# Editing a nanobody against a lupin X8 domain

The target is an X8 domain-containing protein from Lupinus angustifolius.

Target sequence, possibly one domain of the protein: MGSCNSSSWCIAKYLANDTELKNNILYVCDFLDDCKLIQPGGSCFIPDTLINHASVVMNEYYAKKGRNTWNCYFSGSGLITQSDPSYGSCKYA

Starting nanobody, numbered sequentially rather than by an antibody scheme: QVQLQESGGGLVQPGGSLTLSCAASGYTFYPLAMGWFRQAPGKENEGVAAIKIRRGSTTYADSVKGRFTISRDNAKDTVYLRMNSLKPEDTAIYYCASKILSSDSGYLKWYWGQGTQVTVSS

All structures and binding effects described here are computed, not measured.

Round 1. What does p.Leu101Ser do in the binder's CDR3 loop? Result: it scores below the starting design, which stays. Leu101 rests against Lys22, Ile25 and Leu26 on a target helix, while the serine variant cannot be placed reliably. A small polar side chain probably covers that greasy patch poorly.

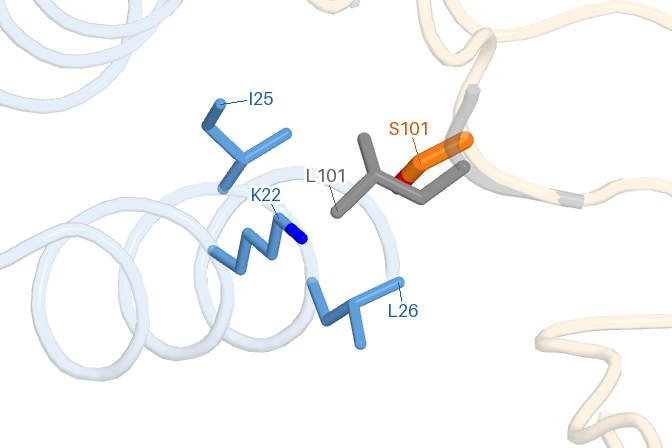
The p.Leu101Ser edit overlaid on the earlier pose, with the old side chain gray, the new one orange, and target Lys22, Ile25 and Leu26 blue. Dashes in these pictures mark polar contacts in a single prediction; the text counts only contacts that most of the models share.

Round 2. How does a larger CDR3 ring, p.Tyr107Trp, fare? Result: it scores above the start and becomes the best design so far. Tyrosine touches target Pro40, Phe45 and His53; tryptophan keeps the first two and trades His53 for Gln39. Its broader face may suit this target loop, although binder Arg55 and Ser105 each lose a hydrogen bond.

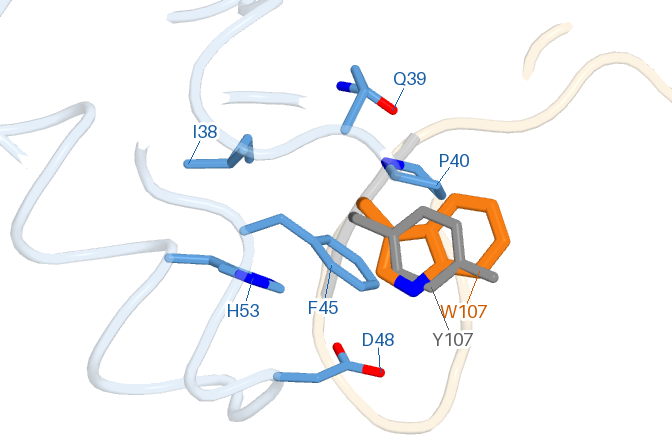
The p.Tyr107Trp edit beside target Gln39, Pro40, Phe45 and His53.

Round 3. What if p.Phe29Tyr adds a hydroxyl in CDR1? Result: the variant scores below the best design so far and is dropped. The ring still meets target Lys22 and Leu26 but leaves Thr19. Binder Asp104 gains a salt bridge to target Lys22, which apparently does not offset contacts lost here and at binder Leu101 and Ser103.

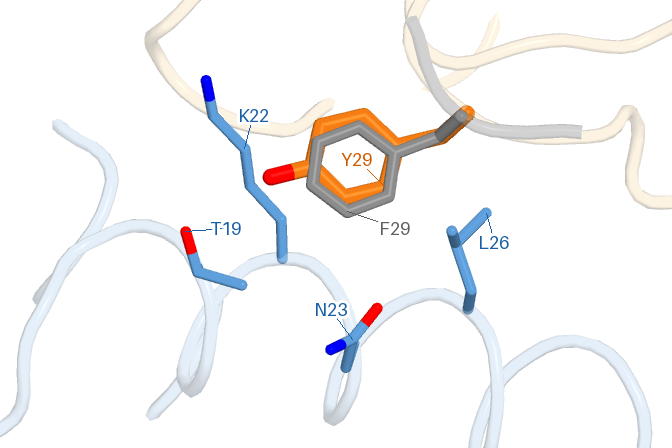
The p.Phe29Tyr edit with target Thr19, Lys22, Asn23 and Leu26.

Round 4. What comes of p.Leu101Asn in CDR3? Result: it scores far below the best design so far, so leucine stays. No dependable binding arrangement emerges. Asparagine is close to leucine in size, which suggests that its polar amide is a poor partner for the hydrocarbon of target Lys22, Ile25 and Leu26.

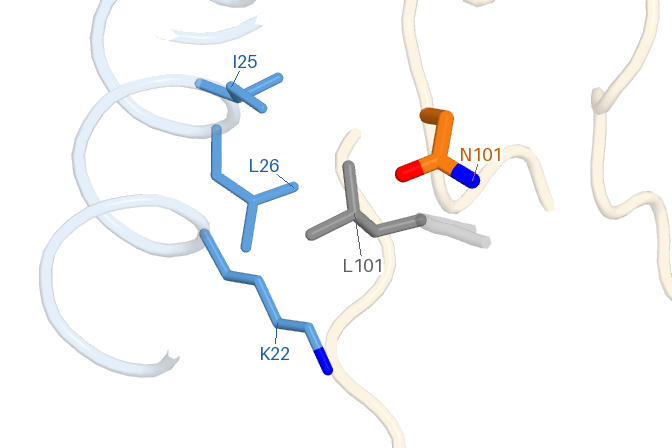
The p.Leu101Asn edit on the earlier pose, near target Lys22, Ile25 and Leu26.

Round 5. And asparagine elsewhere in CDR3, with p.Ser105Asn? Result: it scores about level with the best design so far and is not adopted. Asparagine preserves serine's contacts with target Asp48, Thr49 and His53 and adds a hydrogen bond to the Asp48 backbone. With other contacts shifting too, that extra bond brings no net predicted gain.

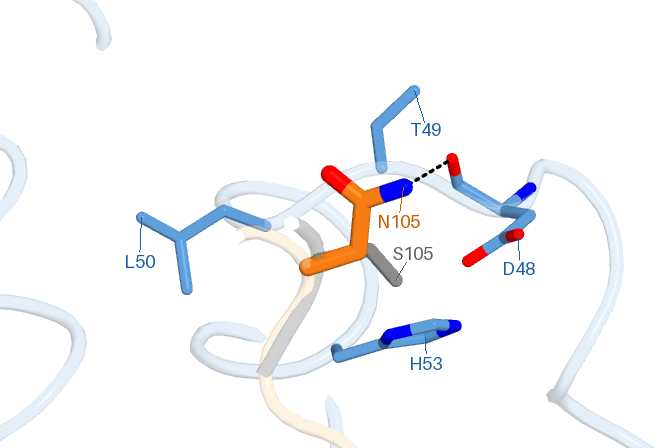
The p.Ser105Asn edit among target Asp48, Thr49, Leu50 and His53.

Round 6. What happens when p.Phe29Gln in CDR1 joins p.Lys52Tyr in CDR2? Result: the pair scores below the best design so far, and neither is kept. Phe29 had leaned on target Thr19, Lys22 and Leu26, while Lys52 formed a salt bridge with target Asp33 and a hydrogen bond to the Asp30 backbone. The variant's placement is uncertain; losing the ring, the charge or both could be responsible.

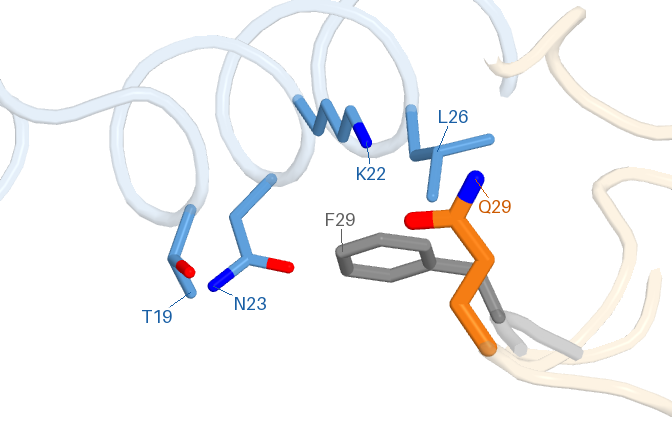
The p.Phe29Gln edit near target Thr19, Lys22, Asn23 and Leu26.

Round 7. How do two CDR3 edits, p.Leu101Ile and p.Ser105Trp, fare together? Result: they score far below the best design so far and are discarded. The prediction gives no trustworthy pose. Isoleucine branches closer to the backbone and may fit the target helix differently, while tryptophan replaces a small hydrogen-bond partner of target Asp48. Their effects cannot be separated.

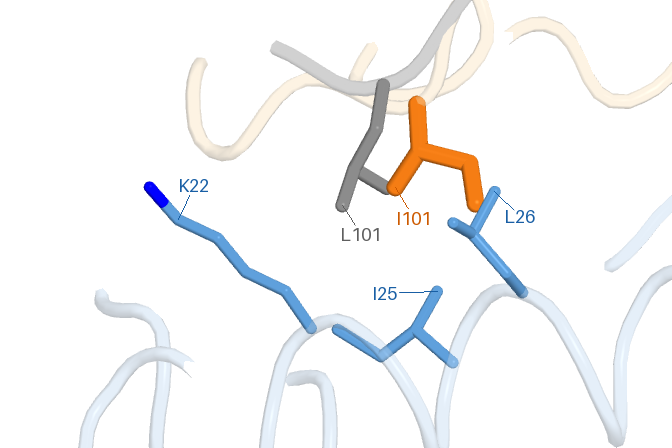
The p.Leu101Ile edit on the earlier pose, facing target Lys22, Ile25 and Leu26.

Round 8. What about p.Tyr30Phe in CDR1 with p.Ser103Arg in CDR3? Result: scoring far below the best design so far, the pair is set aside. Beforehand, Tyr30 only grazes target Leu26, and the backbone of Ser103 hydrogen-bonds to target Lys22. The variant cannot be positioned with confidence. Arginine might repel that lysine, but the missing hydroxyl could also matter.

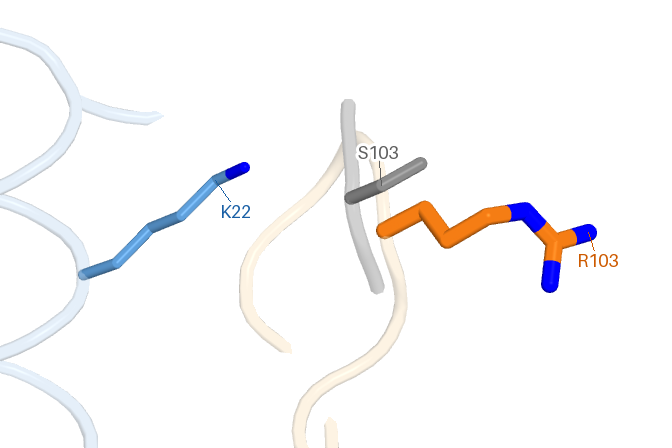
The p.Ser103Arg edit next to target Lys22.

Round 9. What does p.Arg54Leu do in CDR2? Result: it scores above the best design so far and is carried forward. Arginine merely brushes target Tyr27, whereas leucine settles against Tyr27 and Asp30 and hydrogen-bonds to Asp30 through its backbone. Binder Tyr30 and Lys52 gain contacts too. A compact hydrophobic side chain seems to seat these loops better on the helix.

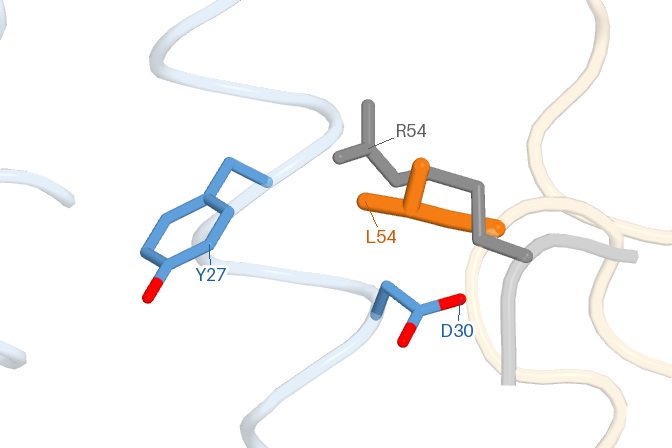
The p.Arg54Leu edit with target Tyr27 and Asp30.

Round 10. What if p.Trp107Tyr now restores the original CDR3 ring? Result: it scores roughly even with the best design so far, and tryptophan stays. Both rings touch target Gln39, Pro40 and Phe45, though here only tryptophan reaches His53. Tryptophan's earlier advantage therefore appears to depend on the rest of the binder.

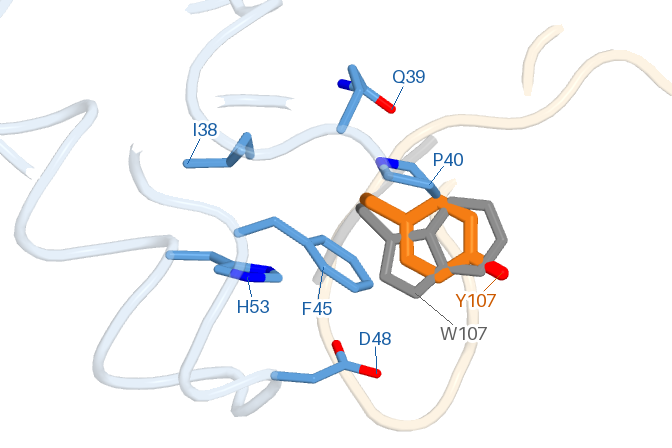
The p.Trp107Tyr edit beside target Gln39, Pro40, Phe45 and His53.

Round 11. How does CDR3 respond to gaining a side chain through p.Gly106Asn? Result: the variant scores far below the best design so far, so glycine remains. Gly106 lies just within reach of target Ile25, Ile38, Leu50 and His53, and the variant has no reliable pose. Asparagine may crowd this space or disturb a turn that needs glycine's flexibility.

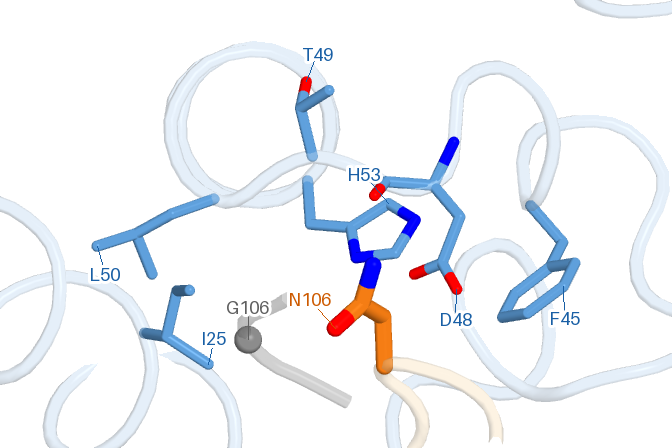
The p.Gly106Asn edit on the earlier pose, among target Ile25, Leu50 and His53.

Round 12. What does a positive charge in CDR3, p.Trp107Arg, bring? Result: it scores below the best design so far and is not kept. Arginine still touches target Pro40 and Phe45 and forms a salt bridge with Asp48, but loses Gln39 and His53. The charge pair seems to be worth less than an aromatic face.

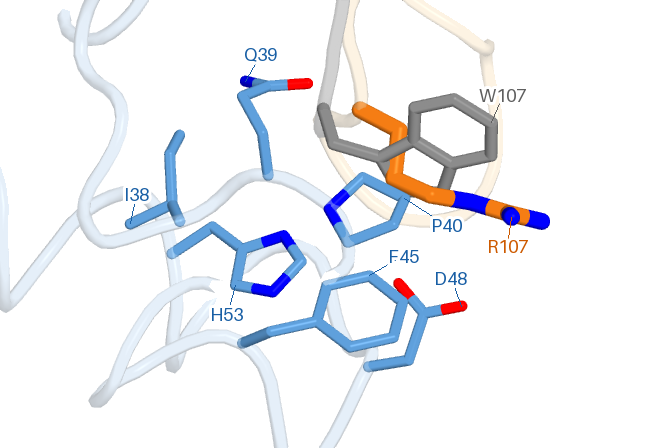
The p.Trp107Arg edit near target Pro40, Phe45 and Asp48.

Round 13. What happens when p.Leu101Tyr adds a ring to CDR3? Result: it scores far below the best design so far, leaving leucine in place. Leucine's fit against target Lys22, Ile25 and Leu26 gives way to an uncertain pose. Tyrosine may be too long, rigid or polar for this spot.

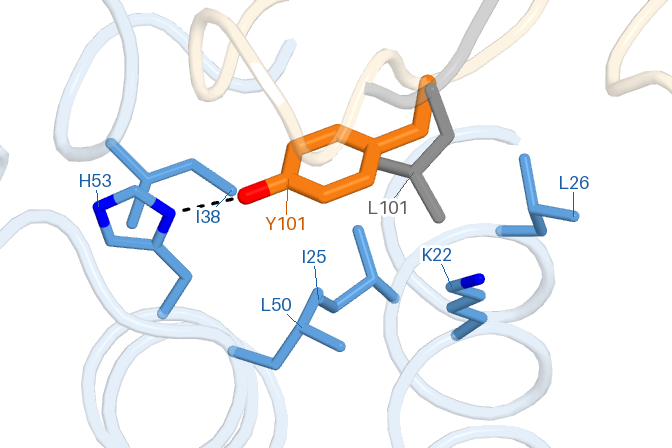
The p.Leu101Tyr edit among target Lys22, Ile25, Leu26 and Leu50.

Round 14. How does p.Arg55Tyr fare in CDR2? Result: the edit scores below the best design so far and is dropped. Arg55 lies against target Asp30 and Phe31, with a salt bridge and a backbone hydrogen bond to Asp30. Tyrosine retains only the packing against Asp30, suggesting that a flexible, positive side chain better suits this acidic stretch.

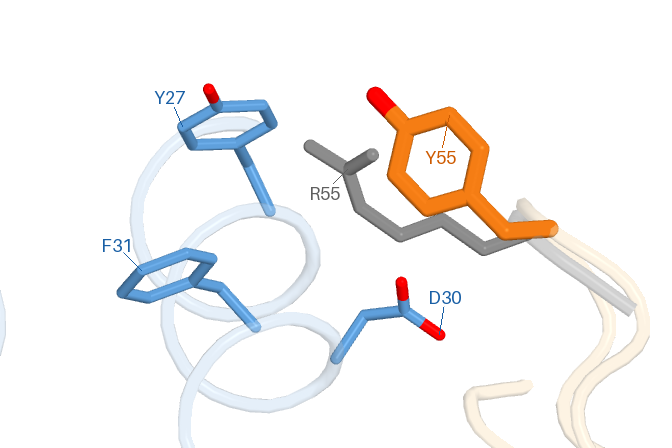
The p.Arg55Tyr edit with target Tyr27, Asp30 and Phe31.

Round 15. What do the neighbouring CDR1 edits p.Phe29Tyr and p.Tyr30Arg do together? Result: they score above the best design so far, and both are carried forward. Tyr29 hydrogen-bonds to target Thr19 and keeps Lys22, giving up Asn23 and Leu26. Arg30 maintains the contact with target Leu26 but loses the hydrogen bond to Asn23, and binder Arg55 loses its salt bridge. These contacts do not clearly explain the gain. Since p.Phe29Tyr alone scores lower in round 3, its value may depend on Arg30 or Leu54, or Arg30 may supply the benefit.

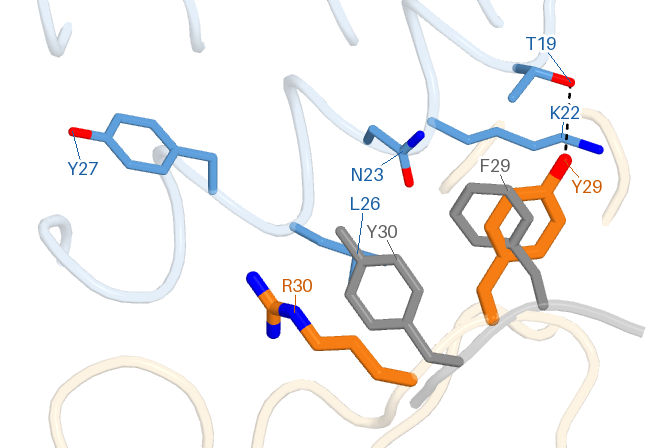
The p.Phe29Tyr and p.Tyr30Arg edits along target Thr19, Lys22, Asn23 and Leu26.

Round 16. With CDR1 changed, how does p.Trp107Arg fare in CDR3? Result: it scores far below the best design so far, and tryptophan is retained. Trp107 covers target Gln39, Pro40 and Phe45, while the arginine variant yields no convincing placement. This again points to a preference for an aromatic ring.

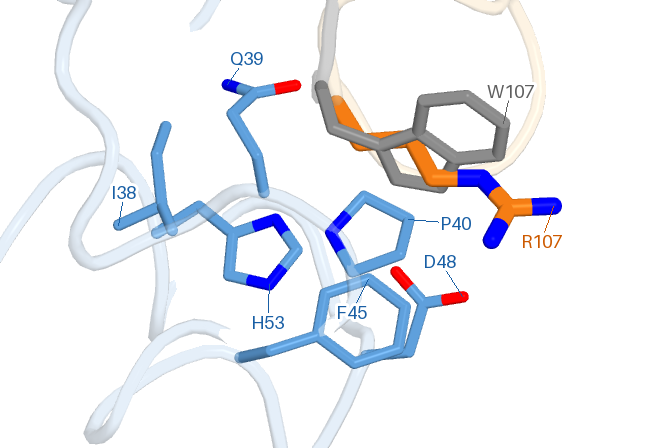
The p.Trp107Arg edit beside target Gln39, Pro40, Phe45 and Asp48.

Round 17. What follows from p.Tyr29Leu in CDR1 plus p.Arg55Glu in CDR2? Result: the combination scores far below the best design so far and is discarded. Leu29 touches target Lys22 and Leu26 but lacks the Thr19 hydrogen bond. Glu55 hardly reaches target Asp30 and leaves Phe31, and binder Leu54 loses contacts too. Repulsion between glutamate and Asp30 is plausible, though neither edit is tested alone.

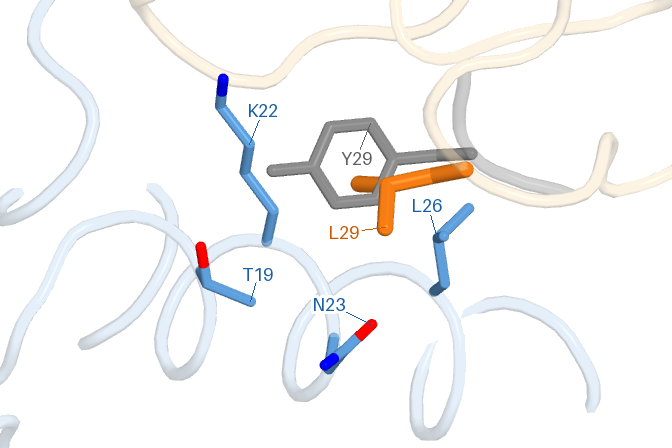
The p.Tyr29Leu edit near target Thr19, Lys22, Asn23 and Leu26.

Round 18. What does p.Ser105Tyr do in CDR3? Result: it scores below the best design so far, so serine stays. Tyrosine keeps the contacts with target Asp48, Thr49 and His53, apart from serine's hydrogen bond to Asp48. Binder Arg30 and Trp107 each lose a packing contact, while Arg55 and Trp107 gain polar ones. The bulkier ring may shift the binder's seating.

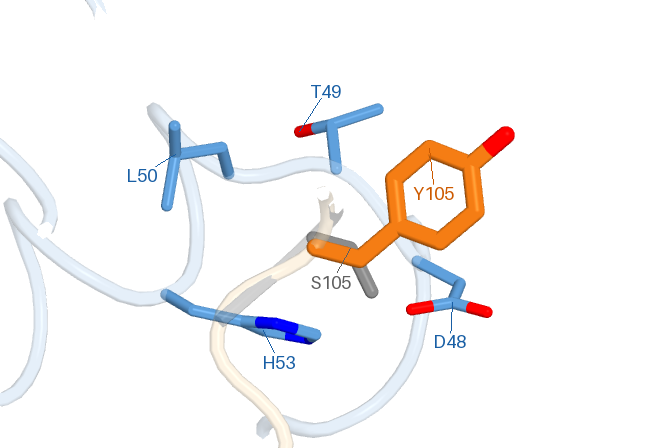
The p.Ser105Tyr edit among target Asp48, Thr49, Leu50 and His53.

Round 19. How does p.Leu101Tyr in CDR3 fare alongside the new CDR1? Result: it scores far below the best design so far and is not kept. Leucine sits against target Lys22 and Leu26, whereas tyrosine again leaves the pose unresolved. The repeat suggests a local mismatch that the CDR1 edits do not relieve.

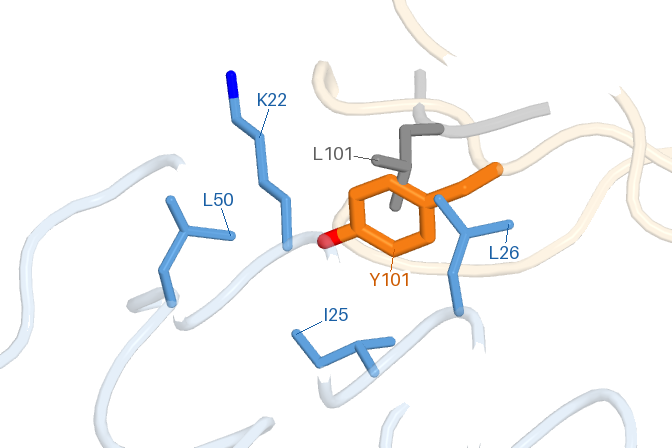
The p.Leu101Tyr edit facing target Lys22, Ile25, Leu26 and Leu50.

The best design overall comes from round 15 and carries p.Phe29Tyr, p.Tyr30Arg, p.Arg54Leu and p.Tyr107Trp. It scores far above the start, and its interface is predicted with moderate confidence.

Final sequence: QVQLQESGGGLVQPGGSLTLSCAASGYTYRPLAMGWFRQAPGKENEGVAAIKILRGSTTYADSVKGRFTISRDNAKDTVYLRMNSLKPEDTAIYYCASKILSSDSGWLKWYWGQGTQVTVSS

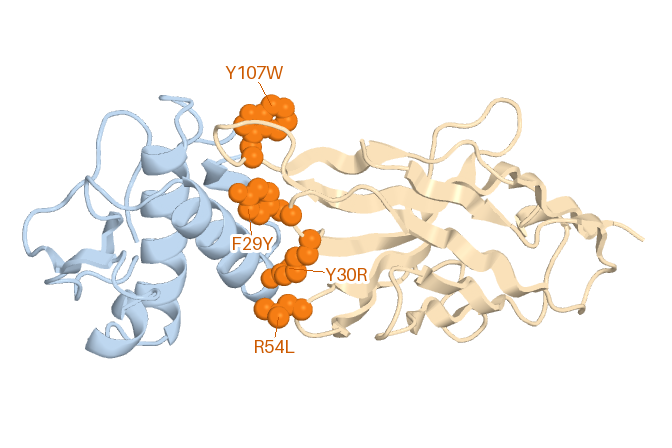
The final complex, with the target pale blue, the binder pale orange and the side chains changed from the start as orange spheres.

So what does this target want from a binder? Along the target helix, the predictions favor leucine at binder position 101, against Lys22 and Leu26, and at position 54, against Tyr27 and Asp30. They also favor binder Tyr29 and Arg30 as a pair. Near the target's acidic residues they lean toward positive side chains: binder Arg55 meets target Asp30, while binder Lys52 and Lys99, neither edited alone, form salt bridges with target Asp34 in the final model.

Against the target's loops, the predictions favor an aromatic ring at binder position 107, over Pro40 and Phe45, with tryptophan matching or beating tyrosine. They prefer glycine at 106 and a small hydrogen-bonding residue, serine or asparagine, at 105 beside target Asp48. On the binder, they argue against polar residues or tyrosine at 101, large rings at 105, asparagine at 106, arginine at 107 and giving up the positive charge at 55.